# Fitting an antibody to the active-site face of a thioredoxin

A tryptophan sits just ahead of the paired active-site cysteines of thioredoxin, and its broad ring was the landmark of our site. The target was the thioredoxin of Companilactobacillus, and the binder was an antibody Fv. All the structures here came from modelling, and every effect on binding was computed from them, not measured.

The target sequence: MMNVLKNLTTENFSQKNETGINLLSFSKDWCAQCYTQQPILEQAAEKYRERIHFYQINADDNVDLIKKYNVLSAPSLVVEKDGRAVYDVAGFLDQEQLESIIAYYL

The starting antibody: VH: EVQLVESGGGLVQPGGSLRLSCAASGFTIYYLYIHWVRQAPGKGLEWVAVVKLSQGSTNYADSVKGRFTISADTSKNTAYLQMNSLRAEDTAVYYCSRLEGSSKLGLDYWGQGTLVTVSS VL: DIQMTQSPSSLSASVGDRVTITCRASQDIGIALAWYQQKPGKAPKLLIYSASYLQSGVPSRFSGSRSGTDFTLTISSLQPEDFATYYCQQTDFSRRRLTFGQGTKVEIK

Co-folded model of the target and the binder:
């Protein structure tokens, strides 16, 4: 299965979509919950690919982005609307929890 | 197309040294974990070492710690395994492989291996 | 360290048989398990990643499942090209290491 989340890095951050809804997923290397989170994110990214831009950020490789979004742990999710962070949550999200967040902001 | 090609194997005496290379193409190794896995003749797979350049991260199996050093060179898109103080039990085919991103749990591409024989 | 006990060590089967191979972890590893196929003289080939996800290009007769610390690779209808040795592999997140099971040789009956 192809990765449907775009890798977001300090170097390509300027290319991030600035209108509509973005979901930013922060992960770390060697993070058990991050690996469990990934299939759930990929399923959502496929389902909502026409309406939401999904990004993934490796927290270990992108310290400036961690500081910008005040991400303290992984996994974490940040929701952006028109380029502005409007919601964040730390910790693993099951399918129902992720879908509920998405539904609220669509 | 993703490829990994190992080289540098050969016959070496106990106590000797060899340097293995793992040349990557079709992807950039800087942000990925490159692993070395070995297989002694007729035996199973044994994990040896890992490197990720972006973090300067390395780790080793206890059986090789202190004797082997893993490194990589971004400009050549190549990982290396420096093997010192070689012993007969280090005789194996050495594979390099990659871990696809931080989000998947599987070594998805493997080289074809290079044989290291440690013998008098 | 996490121990992986793979069983059986070998089995004989006929084309068309359903084959199951099991790996048990000595402690909870979540979904941090992969399955590989290896034919003599060849590099291992990834079949299943993250316990149950089929790698691209792998036939759908292969599947992986998890029940607690028990992981199963199933070949629903064995084909001639499936006679090989199979390995499970776990990821130890705390020690940042990988560990392989001992392998299961699947032979033609």
């Amino acid at each position: 299965m192809m990765n449907v989340l775009k890798n977001l890095t300090t170097e390509n951050f300027s290319q991030k979509n600035e209108t509509g809804i973005n979901l930013l997923s922060f992960s770390k290397d060697w993070c058990a919950q991050c690996y469990t989170q990934q299939p759930i994110l990929e399923q959502a990214a496929e389902k909502y690919r026409e309406r939401i831009h999904f990004y993934q950020i490796n927290a270990d490789d992108n310290v400036d982005l961690i500081k910008k979004y005040n991400v303290l742990s992984a996994p974490s999710l940040v929701v952006e609307k028109d380029g502005r962070a409007v919601y964040d949550v730390a910790g693993f999200l099951d399918q129902e929890q992720l879908e509920s967040i998405i539904a609220y902001y669509l | 197309e993703v490829q990994l090609v190992e080289s540098g194997g050969g016959l070496v005496q106990p106590g000797g040294s060899l340097r293995l290379s793992c040349a990557a193409s079709g992807f950039t190794i800087y942000y990925l974990y490159i692993h070395w896995v070995r297989q002694a003749p007729g035996k199973g797979l044994e994990w040896v070492a890992v490197v990720k350049l972006s973090q300067g991260s390395t780790n080793y199996a206890d059986s090789v710690k202190g004797r082997f050093t893993i490194s990589a060179d971004t400009s050549k898109n190549t990982a290396y395994l420096q093997m010192n103080s070689l012993r007969a039990e280090d005789t194996a085919v050495y594979y390099c492989s990659r871990l696809e991103g931080s989000s998947k749990l599987g070594l998805d591409y493997w080289g074809q291996g290079t044989l290291v024989t440690v013998s008098s | 360290d996490i121990q992986m006990t793979q069983s059986p060590s070998s089995l004989s089967a006929s084309v068309g048989d359903r084959v199951t191979i099991t790996c048990r972890a000595s402690q909870d590893i979540g979904i941090a398990l992969a399955w590989y196929q290896q034919k003599p003289g060849k590099a291992p080939k990834l079949l299943i990643y993250s316990a149950s996800y089929l790698q691209s290009g792998v036939p759908s007769r292969f599947s992986g499942s998890r029940s607690g610390t028990d992981f199963t690779l199933t070949i629903s209808s064995l084909q001639p090209e499936d006679f090989a040795t199979y390995y499970c592999q776990q990821t130890d997140f705390s020690r940042r290491r990988l560990t392989f099971g001992q392998g299961t040789k699947v032979e033609i009956k």

Numbering runs sequentially along each chain. Antibody residues carry VH or VL, and unprefixed residues belong to the target.

That tryptophan, W30, lay in a loop beside D29, with the acidic D60 and D61 in another loop and a helix presenting Y35, Q38 and P39. At the start, VH CDR-H2 faced the aspartates, VL CDR-L3 covered W30, and VH CDR-H3 reached toward the helix. In each round a script altered the best design so far, which I'll call the parent.

## 1. VH L105->K

VH L105->K yielded a binder predicted to grip the target more firmly than the starting design. In CDR-H3, the leucine had rested against Y35, whereas the lysine formed a salt bridge with E42. Its neighbour VH K104 also settled against C34, Y35 and Q38, so the gain need not have come from the new charge pair. This design became the parent.

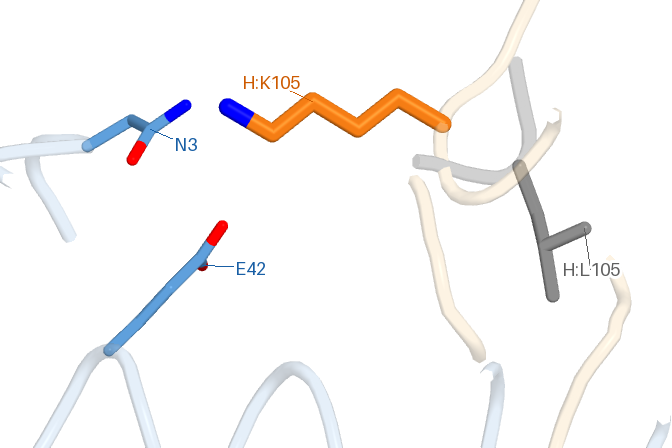
VH L105->K near target N3 and E42, with the old binder overlaid on the new pose; in close-ups, old side chains are gray, new ones orange and target residues blue. Throughout, dashed lines are the polar contacts of just the one model drawn; the text counts only contacts that most of the models share.

## 2. VH K52->L + VL F93->L + VL R96->P

Next came VH K52->L + VL F93->L + VL R96->P, and predicted binding worsened sharply. The variant could not be placed reliably on the target. In the parent, VH K52 of CDR-H2 had paired with D29 and D61, while VL F93 and VL R96 of CDR-L3 had both touched W30. Charge pairing and ring packing were disturbed together, so I couldn't blame any one change. The parent stayed.

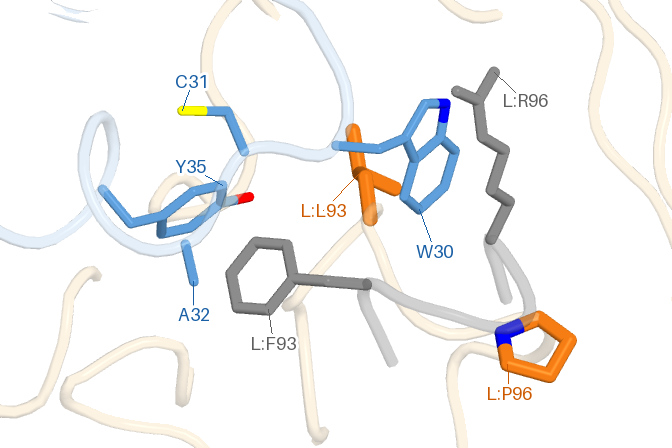
VL F93->L + VL R96->P, overlaid on the parent's pose, with target W30, C31, A32 and Y35.

## 3. VH S102->R

I'd call VH S102->R neutral for predicted binding. This CDR-H3 serine had only grazed S27, K28, D29 and N58. The longer arginine lay against N7 and N58, and VH K104 gained a hydrogen bond to the K28 backbone. There was evidently room for arginine, but it found no acidic partner and was not kept.

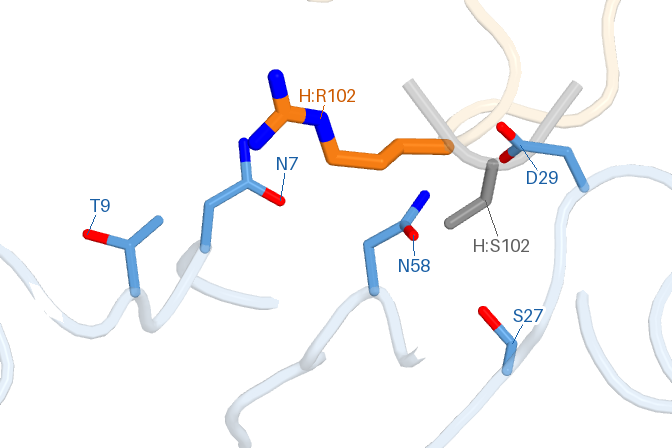
VH S102->R among target N7, T9, S27, D29 and N58.

## 4. VH Y31->N + VH S103->N + VL T91->S

VH Y31->N + VH S103->N + VL T91->S gave a binder expected to hold the target less firmly than the parent. In CDR-H1, VH Y31 had hydrogen-bonded to E11 and leaned on D61; asparagine only brushed D61. In CDR-L3, VL T91 had touched W30, and serine, a methyl group smaller, lost that contact.

In return, VH N103 in CDR-H3 pressed closer to Y35, and VL S50 made a backbone hydrogen bond with that same residue. The losses presumably outweighed the gains, and the set was dropped.

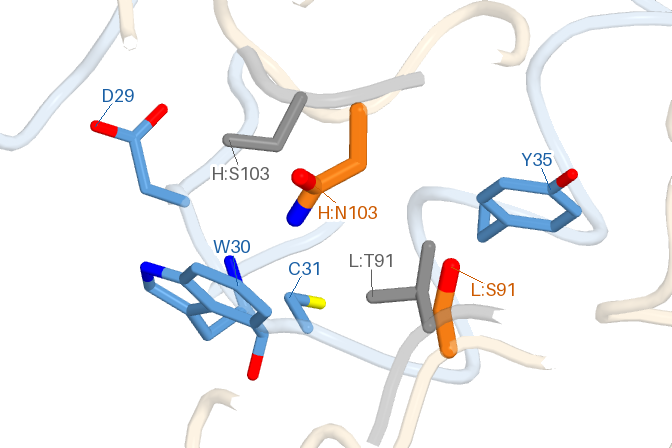
VH S103->N + VL T91->S beside target D29, W30, C31 and Y35.

## 5. VH Y31->F

With VH Y31->F, predicted binding held. Removing the hydroxyl cost the hydrogen bond to E11, but the ring still rested on D61. Elsewhere, VH S102 gained a hydrogen bond to N58, and VH K104 gained one to the K28 backbone. The hydroxyl therefore looked dispensable, although those new bonds may have offset its loss. The tyrosine stayed.

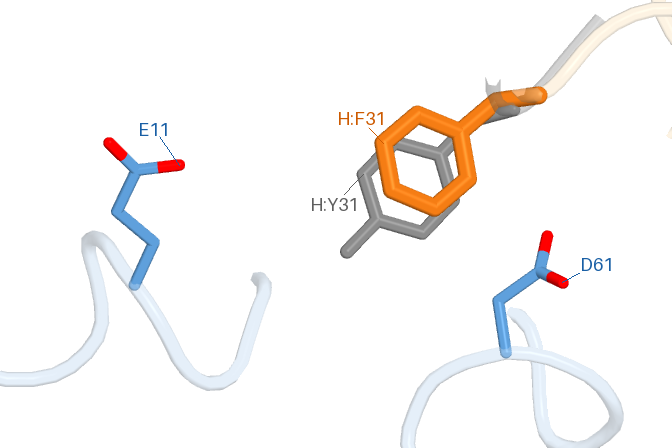
VH Y31->F with target E11 and D61.

## 6. VL F93->R

I'd call VL F93->R a heavy loser for predicted binding. The phenylalanine had nestled among W30, C31, A32 and Y35, and with arginine no trustworthy complex emerged. That patch is largely nonpolar, so it probably suited a hydrophobic ring and offered little to compensate a buried charge. The change was rejected.

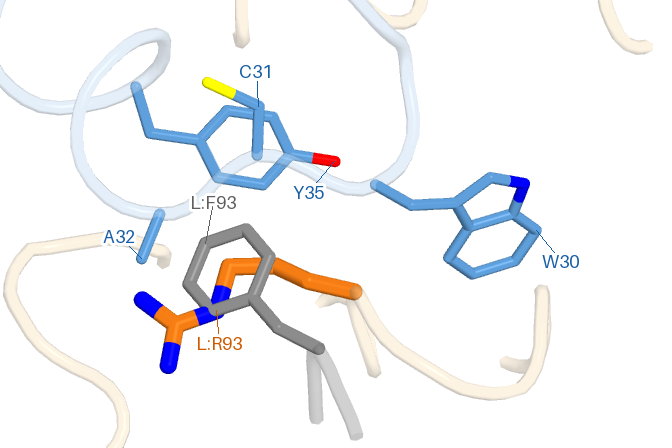
VL F93->R against target W30, C31, A32 and Y35.

## 7. VL R97->G

VL R97->G produced a binder with a far weaker predicted grip than the parent's, and no dependable pose. This CDR-L3 arginine had only skimmed W30, so its contacts didn't explain the size of the loss. Perhaps glycine loosened the loop that presented VL F93 and VL R96. The arginine was retained.

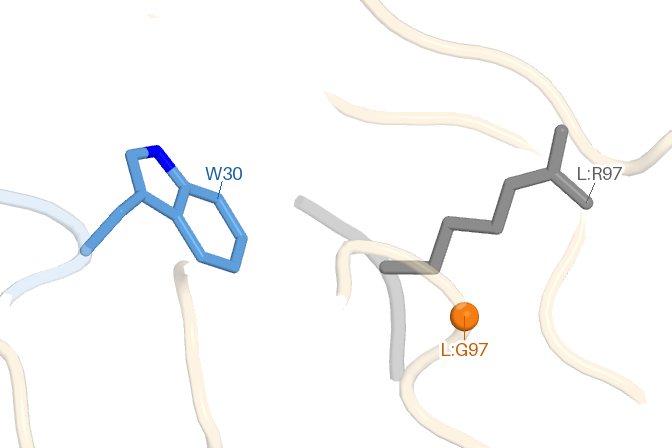
VL R97->G, overlaid on the parent's pose, near target W30.

## 8. VH K52->G

The change here was VH K52->G, and computed binding fell steeply. The lysine had formed salt bridges with D29 and D61, while glycine made no lasting contact. The damage spread: VH Y31 came away from D61, and VH Q55 lost its packing and backbone hydrogen bond at D60. I inferred that a positive charge between the aspartates held this whole side of the interface together. The lysine stayed.

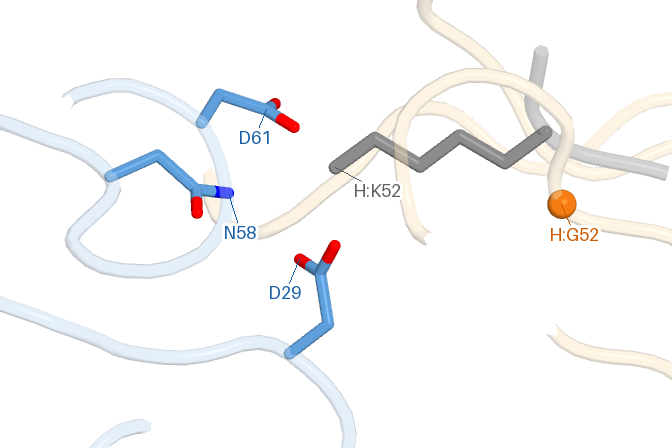
VH K52->G with target D29, N58 and D61.

## 9. VH K105->Y

I'd rate VH K105->Y a draw for predicted binding. The E42 salt bridge vanished, the tyrosine found no stable partner, and VH K104 slipped off C34 and Q38. Meanwhile VH S103 met Q38, and VL S50 met Y35. So the salt bridge from round 1 appeared replaceable, and the contacts left it unclear why leucine had fared worse here. The parent kept its lysine.

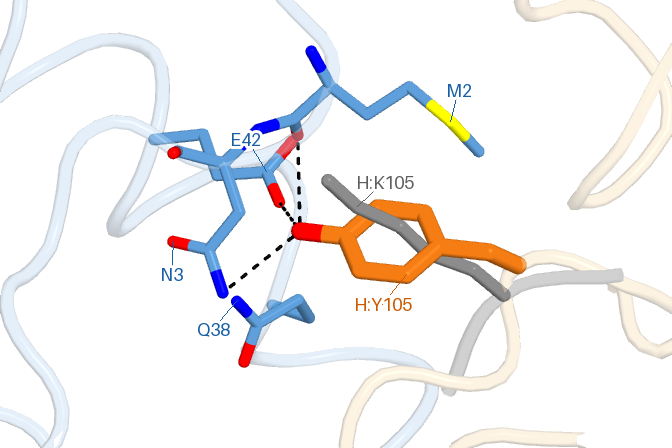
VH K105->Y near target M2, N3, Q38 and E42.

## 10. VL S50->I

VL S50->I yielded a binder modelled to grip more firmly than the parent. This CDR-L2 serine had made no consistent contact, but isoleucine reached Q38 and P39 on the helix. A branched hydrocarbon suits a proline ring and the aliphatic stem of a glutamine, so it probably filled an unused space. VH K104 also gained a hydrogen bond to the K28 backbone. This became the new parent.

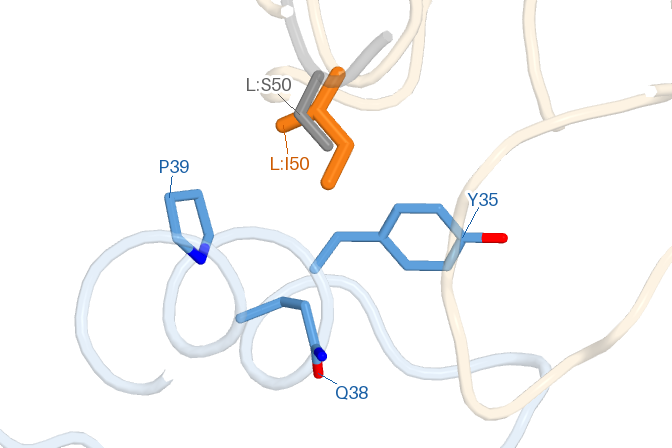
VL S50->I facing target Y35, Q38 and P39.

## 11. VH K104->H

Then came VH K104->H, and predicted binding worsened. The CDR-H3 lysine had run along C34, Y35 and Q38 and hydrogen-bonded to the K28 backbone. Histidine kept the helix contacts but bonded to Q38 instead. Being shorter, stiffer and mostly uncharged, it was probably less able to link the helix to that backbone. It was not carried forward.

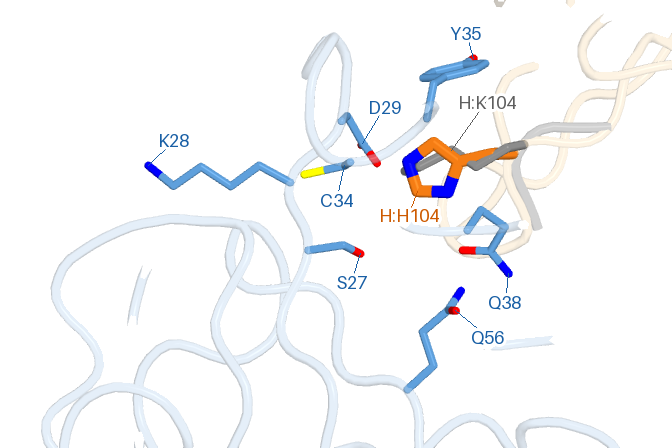
VH K104->H among target S27, K28, D29, C34, Y35, Q38 and Q56.

## 12. VH S103->I + VH K104->R + VL F93->L

I'd call VH S103->I + VH K104->R + VL F93->L a loser for predicted binding. VH I103 made only glancing contact with N3 and Q38, adding little over serine, and VH R104 reproduced the lysine's contacts. VL L93 still met W30, A32 and Y35, but no longer C31. That thinner coverage was a plausible cause, though this round didn't isolate it. The parent stood.

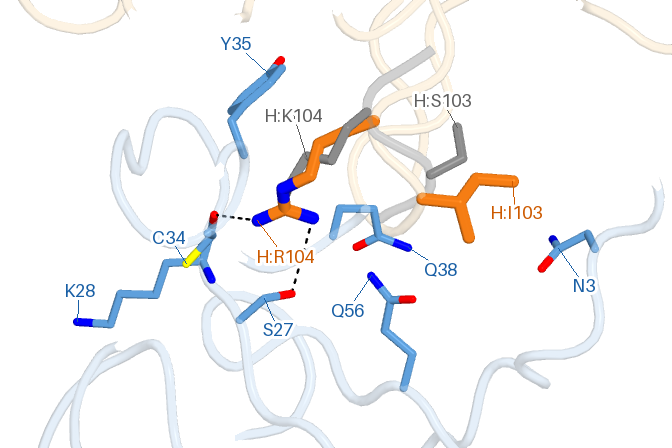
VH K104->R + VH S103->I with target N3, S27, K28, C34, Y35, Q38 and Q56.

## 13. VH Y33->F + VL D92->R + VL F93->L

VH Y33->F + VL D92->R + VL F93->L gave a binder expected to hold far less firmly than the parent, and it never settled into a credible pose. In CDR-H1, VH Y33 had lain against D29 and W30 and hydrogen-bonded to both, which phenylalanine's side chain cannot do. VL D92 had only brushed W30, but reversing its charge in an arginine-rich CDR-L3 may have upset that loop. VL L93 had allowed a pose in round 12, so it was unlikely to be the whole cause. All three were dropped.

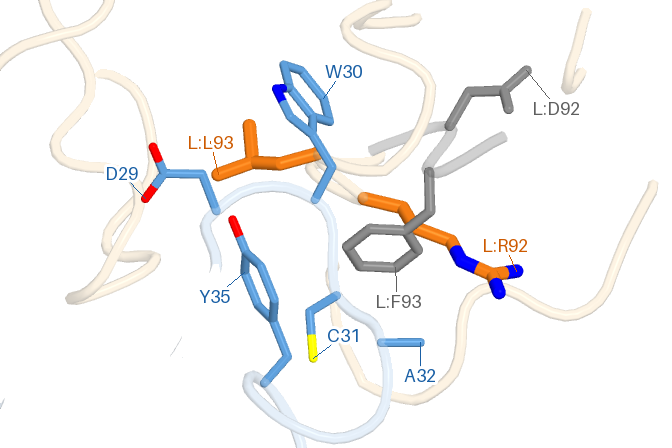
VL F93->L + VL D92->R, overlaid on the parent's pose, with target D29, W30, C31, A32 and Y35.

## 14. VH Y33->L + VH G101->P + VH K104->R

With VH Y33->L + VH G101->P + VH K104->R, predicted binding improved. VH L33 gave up the tyrosine's hydrogen bonds and its contact with D29, but stayed against W30. D29 was instead met by VH P101 in CDR-H3, where glycine had hardly reached it, and by closer packing from VH K52. VH R104 kept the helix contacts and hydrogen-bonded to S27 in place of the K28 backbone.

Proline may also have stiffened the loop, but no single change could take the credit. The tyrosine's hydrogen bonds were, at least in this setting, unnecessary. The trio went into the new parent.

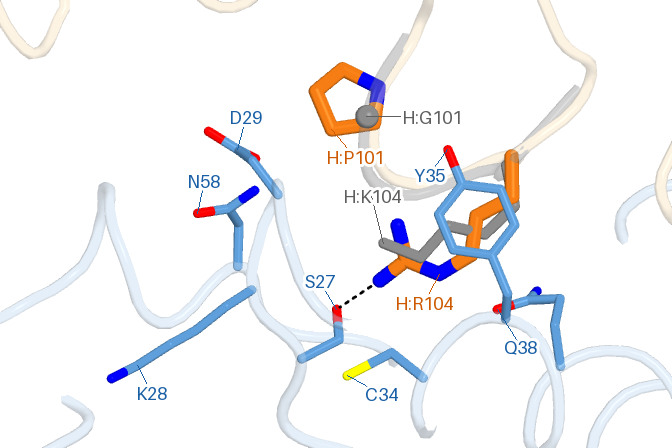
VH K104->R + VH G101->P among target S27, K28, D29, C34, Y35, Q38 and N58.

## 15. VL Y53->R

I'd call VL Y53->R an even trade for predicted binding. The CDR-L2 tyrosine had touched M1 and P39. Arginine kept P39, let go of M1 and formed a salt bridge with E42. Exposed charge pairs compete with water, which may be why this one brought no net gain. The tyrosine remained.

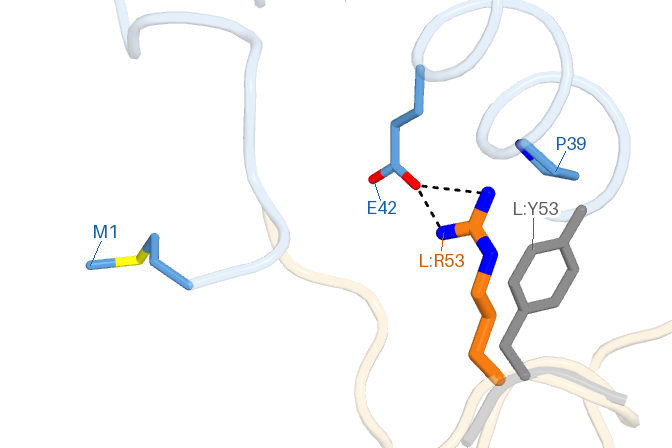
VL Y53->R with target M1, P39 and E42.

## 16. VL Y49->N

VL Y49->N yielded a binder with a weaker predicted grip than the parent's. This framework tyrosine had only grazed M1, and asparagine made no persistent contact. More tellingly, VH R104 lost its hydrogen bond to S27 and its contact with C34. I suspect the ring had propped up CDR-H3 from across the VH–VL junction. The change was discarded.

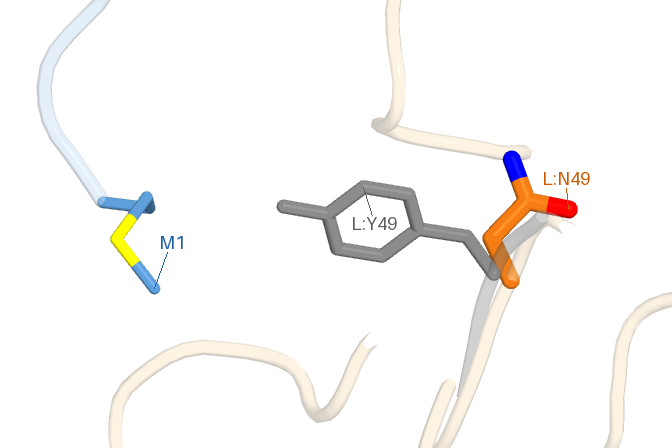
VL Y49->N near target M1.

## 17. VH S102->W + VL I31->L + VL R96->G

For VH S102->W + VL I31->L + VL R96->G, computed binding worsened greatly. VH W102 lay against N7 and Q56, which the serine had merely skimmed. In CDR-L1, however, VL I31 had touched Y35 and T36, and leucine kept only T36. VL G96 scarcely reached W30, where the arginine had packed. Uncovering those two aromatic rings probably cost more than the added bulk returned, though the changes weren't tested apart. The parent was kept.

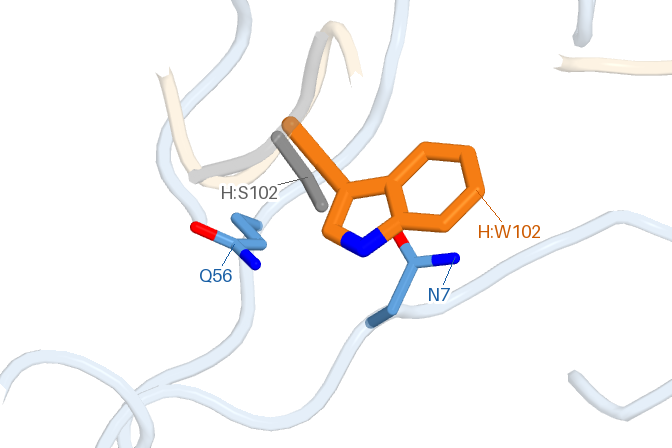
VH S102->W with target N7 and Q56.

## What this target wanted

The best design came from round 14 and carried VH Y33->L + VH G101->P + VH K104->R + VH L105->K + VL S50->I. Its interface was modelled with confidence, and its predicted binding was far better than at the start.

The final antibody: VH: EVQLVESGGGLVQPGGSLRLSCAASGFTIYYLLIHWVRQAPGKGLEWVAVVKLSQGSTNYADSVKGRFTISADTSKNTAYLQMNSLRAEDTAVYYCSRLEPSSRKGLDYWGQGTLVTVSS VL: DIQMTQSPSSLSASVGDRVTITCRASQDIGIALAWYQQKPGKAPKLLIYIASYLQSGVPSRFSGSRSGTDFTLTISSLQPEDFATYYCQQTDFSRRRLTFGQGTKVEIK

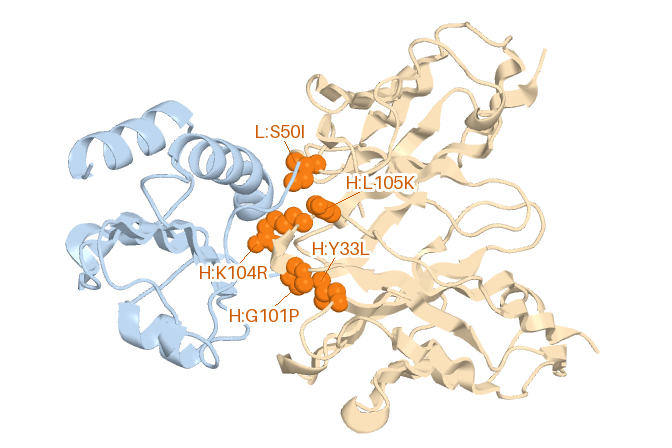
The whole final complex, with the target pale blue, the antibody pale orange and the side chains that differ from the start as orange spheres.

At the acidic patch, the predictions favored a lysine at VH position 52 between D29 and D61. Around it, polar VH S54 and VH Q55 supplied hydrogen bonds, and either tyrosine or phenylalanine served at VH position 31. Around W30 they favored close packing, above all from the aromatic VL F93, supported by VL T91, VL R96 and VH L33, with VH P101 against neighbouring D29.

Along the helix, they favored a long, positively charged side chain at VH position 104, lying across C34, Y35 and Q38 with its tip hydrogen-bonded near S27 or K28. They also favored a branched hydrophobe at VL position 50, against Q38 and P39. Salt bridges to E42 appeared optional.

They argued against removing the lysine between the aspartates, putting a charge in place of VL F93, or introducing glycine at the CDR-L3 arginines. They also warned against shrinking VL R97 or VL Y49, which hardly touched the target but probably supported the loops that did.